Q: The target is an AraC effector-binding domain-containing protein from Alphaproteobacteria, or possibly one domain of it: MACSIVTVDRQLTAVVKAKVPFPEIPMAQRSARAAIDAALPSLDAGPLGRPLTRFRTPAKDALDMEIGTIVGQSFAGRGEIVPSDLPAGRAAHFQLKGPFDGMPGAWQTLFAWCAAEKLELTGINWEIYMPWQGVDPAKLETDLYALLA

The starting design is a 65-residue minibinder: SDYEEALKEYEREKKKVEKLYKALKKAGVSEEELHDEAHDLISYLVGLLLRAVKEYQEERRRRRQ

Modelled complex:
């Protein structure tokens, strides 16, 4: 498990935007993903990529999220599902292998590494998953990114 | 400091989630069901951790000035 700096390209996304109090985060994730899953077959968004969550630096009492899926082309929004993106630039990267309960520890590892390397963070961070329904949790791979200034 | 307070909250909530997971497993909830629900609970913990990181970065900026 190694942290590194990578150059990432801009990636188009289809997302639900959610800015919610911390206790509401689990329901926001579940509701957004249900909405995305229902709408994806009818979006004219090109080839579908991996699911993701993008985070901005939290406000005192709320987390600003974009919850959805990478897409192949821009599209017209549909209800709460809107086109967005993951930014291009230099990012600190770490891959979590295994179950999601390792995710907070993976983020701690990445942010500690960034601090040790004296890297300046923008506050834009994201997780890119593999589709996880029906997958052996030990085989899951999740890529964590912290966009650098 | 705001960073220390945010980190303490994250650690407390992490312990609560871990205890809940253990209690559900002990009560017979299947590993498959626990795993399927874990993503959403873990996103809550990630949110708390991101707040602690924000406070750390703000404190670091103030000290450099």
């Amino acid at each position: 498990m190694a942290c590194s700096i990578v150059t990432v390209d801009r990636q188009l996304t289809a997302v639900v935007k959610a800015k919610v109090p911390f206790p509401e985060i689990p329901m926001a994730q579940r509701s957004a993903r249900a909405a995305i899953d229902a709408a994806l077959p009818s979006l004219d968004a090109g080839p579908l990529g991996r699911p993701l969550t993008r985070f901005r630096t939290p406000a005192k009492d709320a987390l600003d999220m974009e919850i959805g899926t990478i897409v192949g082309q821009s599209f017209a929004g549909r209800g709460e599902i809107v086109p967005s993106d993951l930014p291009a630039g230099r990012a600190a990267h770490f891959q979590l292998k295994g179950p999601f309960d390792g995710m907070p520890g993976a983020w701690q590892t990445l942010f500690a590494w960034c601090a040790a390397e004296k890297l300046e963070l923008t506050g834009i961070n994201w997780e890119i998953y593999m589709p996880w329904q029906g997958v052996d949790p030990a085989k899951l791979e999740t890529d964590l990114y912290a966009l650098l200034a | 400091s705001d960073y220390e307070e945010a980190l303490k909250e994250y650690e407390r909530e992490k312990k609560k989630v871990e205890k809940l997971y253990k209690a559900l497993k002990k009560a017979g909830v299947s590993e498959e069901e626990l795993h399927d629900e874990a993503h959403d609970l873990i996103s809550y913990l990630v949110g708390l951790l991101l707040r602690a990181v924000k406070e750390y970065q703000e404190e670091r900026r103030r000290r450099r000035q």

How does it sit?

A: The structures and binding outcomes here all come from computation, not measurement. The binder lays its second helix across the target, from H35 near the target's F100 and P137 to K54 at the target's T57–P58 loop. In between, it meets target helices bearing F22, R30 and W107, and strands bearing F55 and Y129. Its first helix contributes Y10, against the target's P104 and Q108. This design is the first reference.

Q: The binder's E37 forms a salt bridge with the target's R30, and S43 touches the target's Q29. What's the predicted effect of E37V with S43L on binding?

A: Negative, strongly so. V37 finds no steady partner, while L43 still meets Q29. The lost charge pair or a greasy side chain beside a polar amide could be responsible; this mutant cannot separate them.

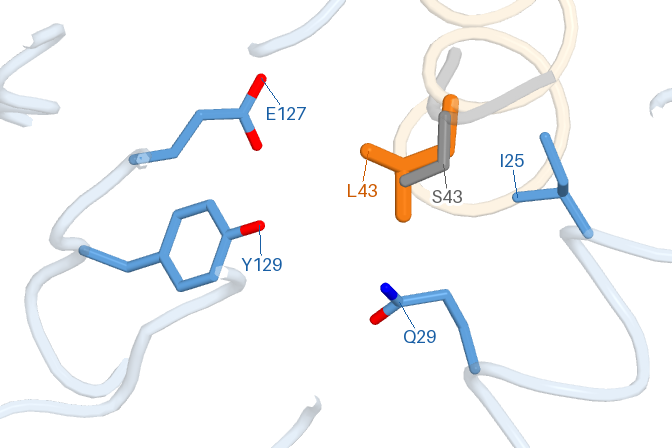
S43L near the target's I25, Q29, E127 and Y129, with the old side chain gray, the new one orange and target residues blue. Only one of the repeated predictions is pictured each time, with dashes for its possible hydrogen bonds; the discussion ignores those that don't recur across predictions.

Q: H39 rests against the target's F100, Y129 and W132, hydrogen-bonding to Y129. What consequence does H39F have?

A: Predicted binding becomes stronger. F39 keeps those neighbors and adds the target's Q29 and R33. The hydrogen bond goes, as does the binder's E37 salt bridge, so a nonpolar ring probably suits this aromatic cluster well enough to compensate. H39F enters the reference.

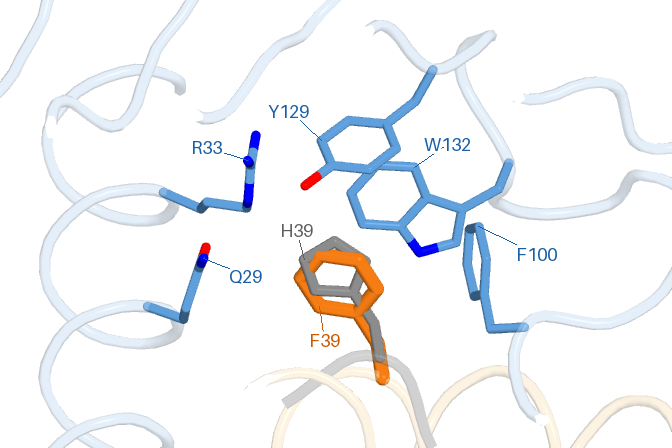
H39F among the target's Q29, R33, F100, Y129 and W132.

Q: F39 now sits in that cluster, and S43 beside the target's Q29. F39Q with S43M: keep or toss?

A: Toss; predicted binding worsens sharply. M43 reaches the target's I25, Q29, T53, F55 and L63, but Q39 retains only W132. Losing the ring is a plausible cause, though the methionine may contribute.

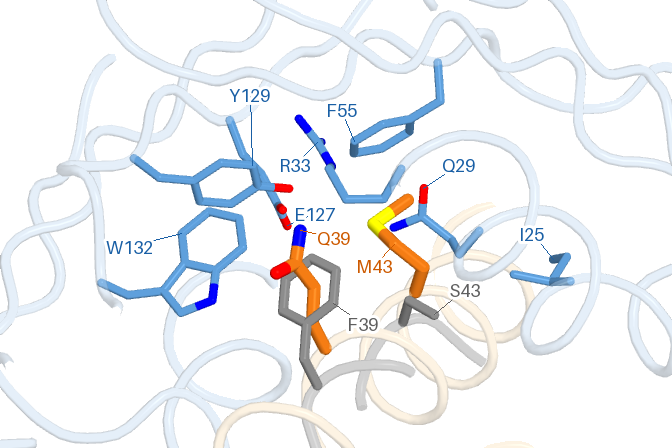
S43M and F39Q with the target's I25, Q29, R33, F55, E127, Y129 and W132.

Q: Sort S43Q, at that same serine beside the target's Q29: stronger binder, weaker binder or no change?

A: Stronger binder, as modelled. Q43 hydrogen-bonds to the target's Q29 and E127. Glutamine seems to have both the reach and the polar tip to link them, whereas serine is short and leucine and methionine lack such a tip. S43Q is carried forward.

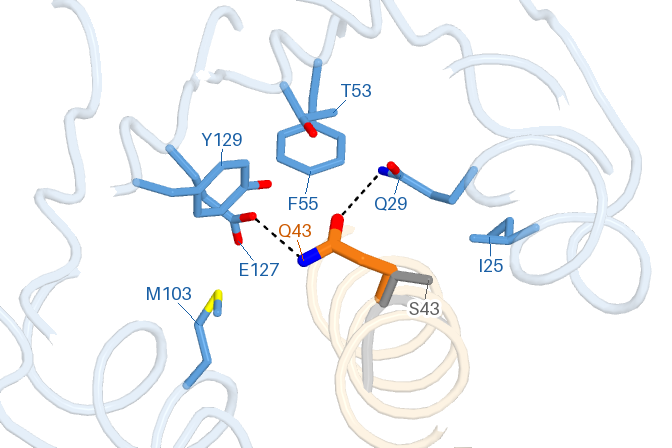
S43Q with the target's Q29, E127 and neighboring residues.

Q: D40 lies against the target's P26 and forms a salt bridge with its R30. Would D40E help or hurt?

A: Neither, really, in the prediction. E40 preserves the charge and the same contacts, so the extra length apparently fits without adding anything. D40 stays.

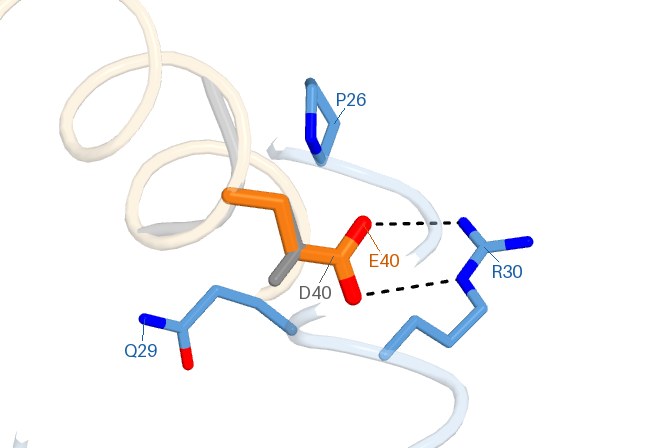
D40E beside the target's P26, Q29 and R30.

Q: L45 touches the target's P104. Any binding benefit from L45Y?

A: None. It's a large predicted liability. Y45 still touches P104, so the contacts don't explain the drop; perhaps the bulkier ring is hard to accommodate.

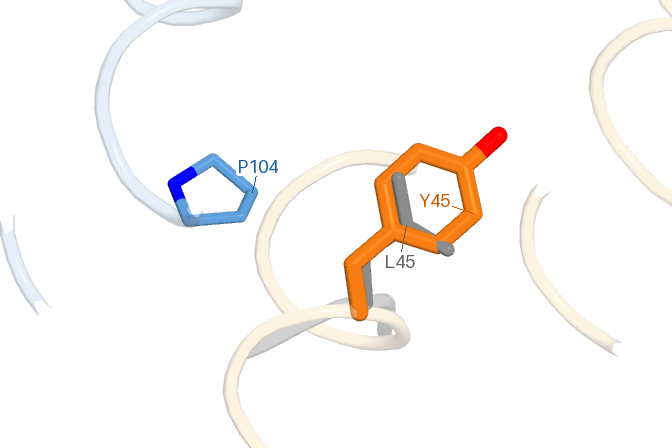
L45Y next to the target's P104.

Q: I42 nestles against the target's F100, D101 and P104. What's the effect of I42V?

A: Neutral, computationally. V42 trades D101 for the target's M103 and keeps the others. A smaller branched hydrophobe seems sufficient, and the reference is unchanged.

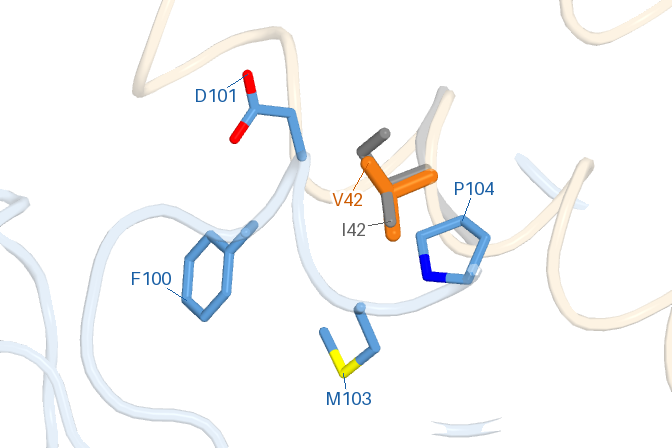
I42V against the target's F100, D101, M103 and P104.

Q: H35 hydrogen-bonds to the backbone of the target's W132 and touches P137 and L140. L50 meets the target's F55 and F111. What follows from H35L with L50F?

A: Binding is predicted to strengthen. L35 settles against F100 and W132, while F50 adds the target's P58, W107 and N125 to its existing partners. The binder's E33, D36 and D40 also gain polar contacts. Better filling of hydrophobic surfaces is a likely reason, but neither mutation can be credited alone. Both join the reference.

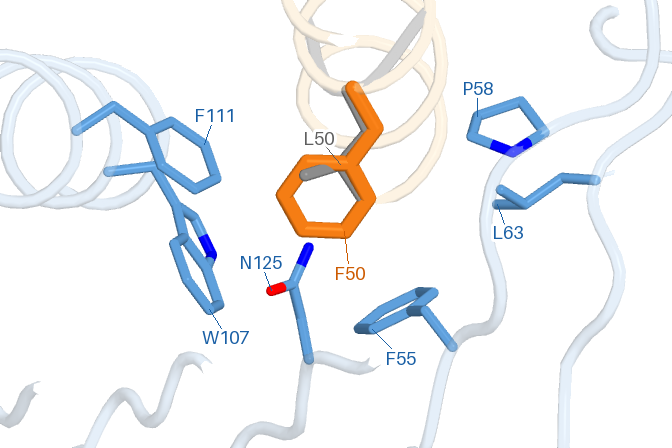
L50F among the target's F55, P58, L63, W107, F111 and N125.

Q: K54 lies along the target's T57 and P58. K54E: keep or toss?

A: Either; predicted binding is essentially unaffected. E54 touches the same residues, suggesting that this contact depends little on charge. The reference keeps K54.

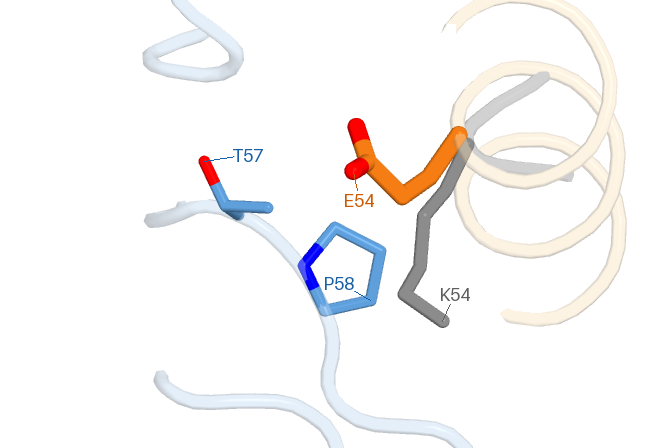
K54E beside the target's T57 and P58.

Q: D40 now pairs with the target's R30 and R33, while I42 contacts the target's F100, D101, M103 and P104. Which bin for D40E with I42M: stronger, weaker or no change?

A: No appreciable predicted change. E40 keeps the R30 bridge but loses R33, and M42 loses M103. Both positions appear to tolerate similar side chains. Neither mutation is retained.

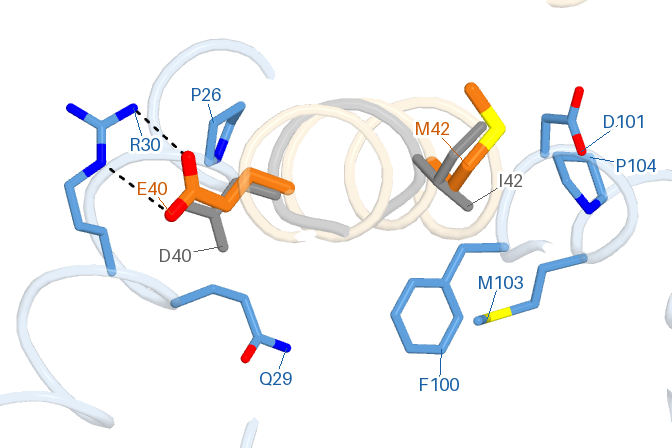
I42M and D40E with the target's P26, R30, F100, P104 and nearby residues.

Q: The binder's E33 forms a salt bridge with the target's R30, and L35 leans on the target's F100 and W132. Would E33D with L35F help or hurt?

A: Hurt, the prediction says. D33 has no lasting contact. F35 additionally reaches the target's P137 and L140, but the binder's D36 loses its hydrogen bond to the target's Q133. The larger ring may disturb the fit here, though the pairing leaves the cause uncertain.

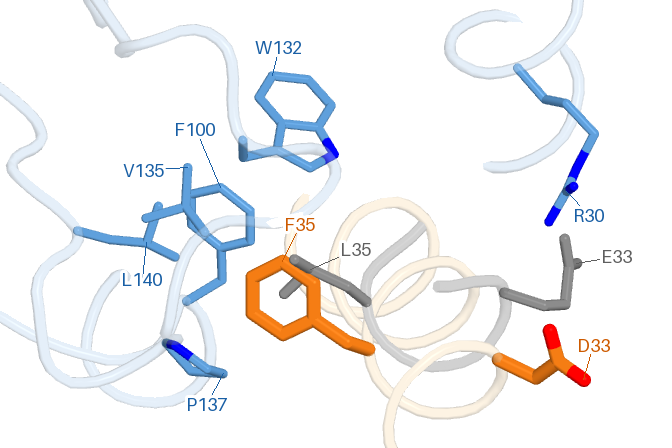
L35F and E33D with the target's R30, F100, W132, V135, P137 and L140.

Q: D36 hydrogen-bonds to the target's W132 and Q133, and L48 touches the target's F22. Any benefit from D36M with L48K?

A: None; predicted binding falls steeply. M36 touches W132 without either hydrogen bond, and K48 brings a charge next to F22. Either could be costly, and the binder's F39 also slips off W132.

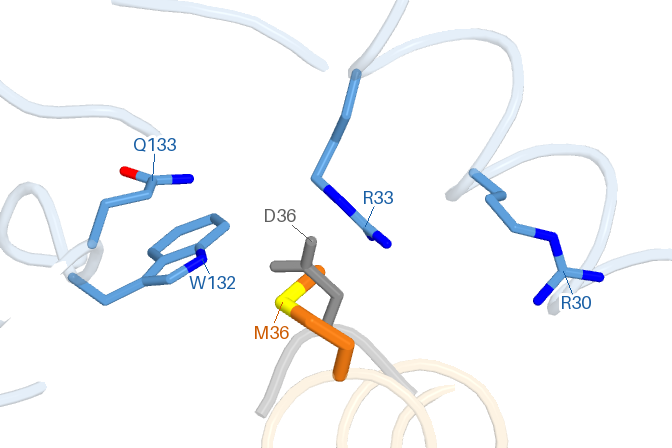
D36M near the target's R30, R33, W132 and Q133.

Q: Q43 links the target's Q29 and E127, and V53 touches the target's F111. What's the effect of Q43N with V53P?

A: Negative, with a large predicted loss. The mutant cannot be placed reliably on the target, so its contacts are unknown. Proline tends to break helices, and asparagine may be too short for the link; either could explain it.

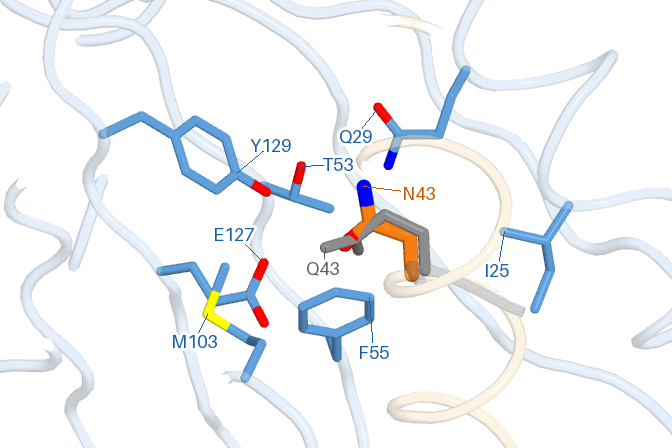
Q43N with the target's Q29, E127 and surrounding residues.

Q: D40 touches the target's P26 and pairs with its R30 and R33, while R51 touches the target's F22. What consequence does D40L with R51Y have?

A: Hardly any for predicted binding. L40 gives up the salt bridges but lies against P26, Q29 and R30, and Y51 adds the target's P58 and K60. Added surface contact may offset the lost charge pairs. The reference stands.

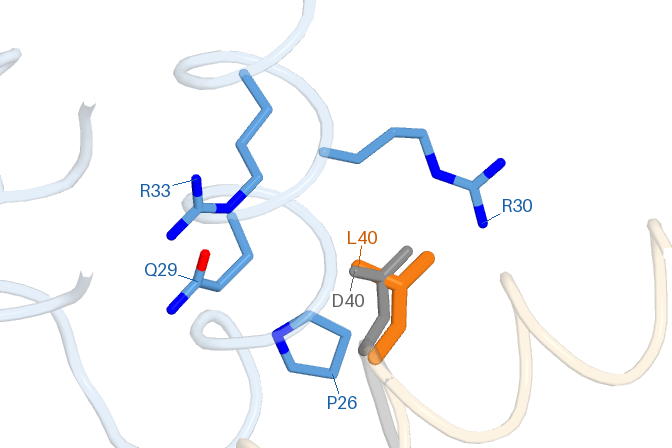
D40L beside the target's P26, Q29, R30 and R33.

Q: In the current reference, I42 spans the target's F100, D101, M103 and P104. I42V on this background: keep or toss?

A: Either, as predicted binding holds level. V42 loses only D101, again suggesting that the hydrophobic partners are what matter. I42 remains.

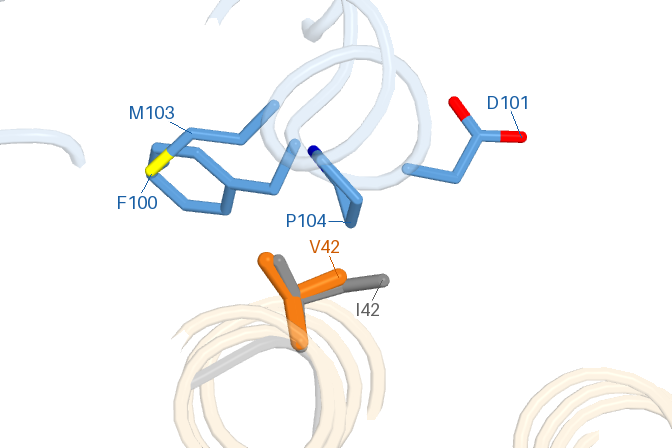
I42V with the target's F100, D101, M103 and P104.

Q: V46 sits against the target's M103 and W107. Does V46G make a stronger binder, a weaker one or no change?

A: A weaker one, by computation. G46 makes no persistent contact. Removing the side chain probably leaves a gap in the hydrophobic interface, and glycine may also loosen the helix.

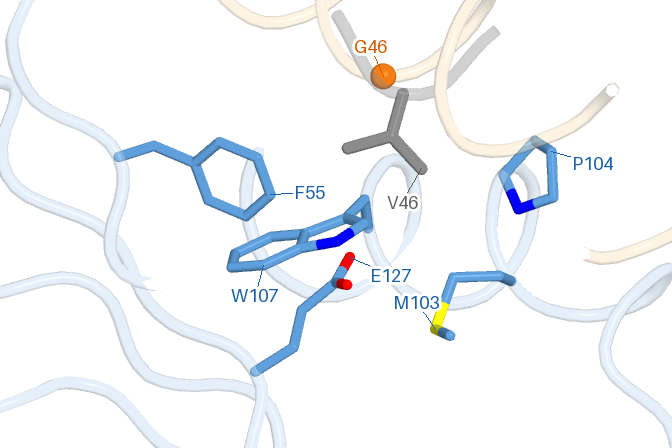
V46G near the target's F55, M103, P104, W107 and E127.

Q: Back to D40, by the target's P26, R30 and R33. Would D40Y help or hurt?

A: Neither, as modelled. Y40 rests on P26, Q29 and R30 without salt bridges. Together with the glutamate and leucine mutants, this suggests that the position needs no particular charge. D40 is kept.

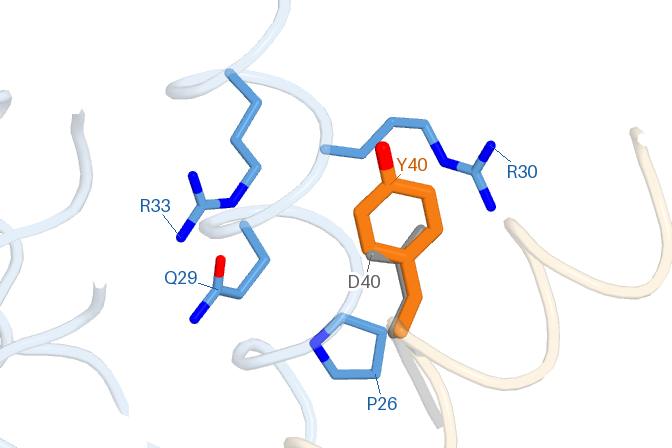
D40Y beside the target's P26, Q29, R30 and R33.

Q: The binder's E33 pairs with the target's R30. Any benefit from E33F?

A: No predicted benefit, no harm. F33 has no stable partner, while the binder's E32 picks up the target's Q133. The salt bridge looks dispensable, which hints that L35F mattered more in the E33D pairing. E33 stays.

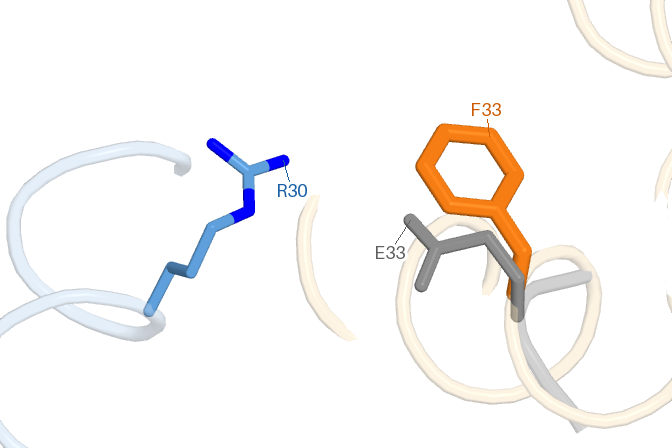
E33F near the target's R30.

Q: Which design comes out best?

A: The one carrying H35L, H39F, S43Q and L50F, with a confidently modelled interface and far better predicted binding than the start: SDYEEALKEYEREKKKVEKLYKALKKAGVSEEELLDEAFDLIQYLVGLLFRAVKEYQEERRRRRQ

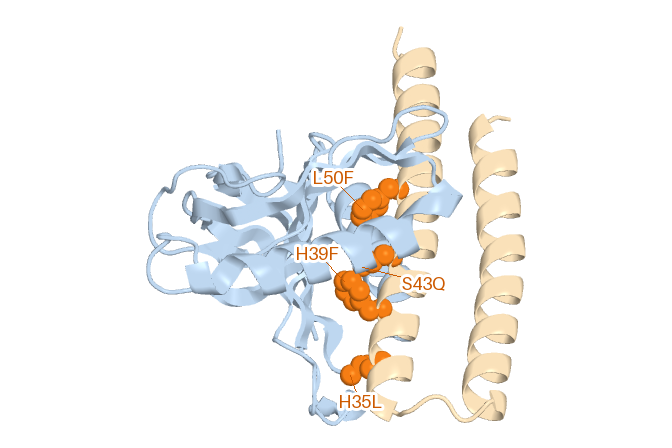
The final complex, with the target pale blue, the binder pale orange and side chains that differ from the start as orange spheres.

Q: What does this target want from a binder?

A: The predictions favor an intact helix with a hydrophobic face and well-placed polar groups. The clearest preferences are phenylalanine at binder position 39, against the target's F100, Y129 and W132, and glutamine at 43, linking the target's Q29 and E127. Leucine at 35 and phenylalanine at 50 are favored as a pair, the latter among the target's F55, W107 and F111. Valine at 46 covers the target's M103 and W107, and position 42 accepts isoleucine, valine or methionine. Binder positions 33, 40 and 54 appear permissive, even about charge.

The predictions argue against tyrosine at 45 and glycine at 46. On less certain evidence from paired mutations, they also favor keeping the binder's hydrogen-bonding D36 and hydrophobic L48, and avoiding a large ring at 35, a greasy or shortened side chain at 43, and proline within the binding helix.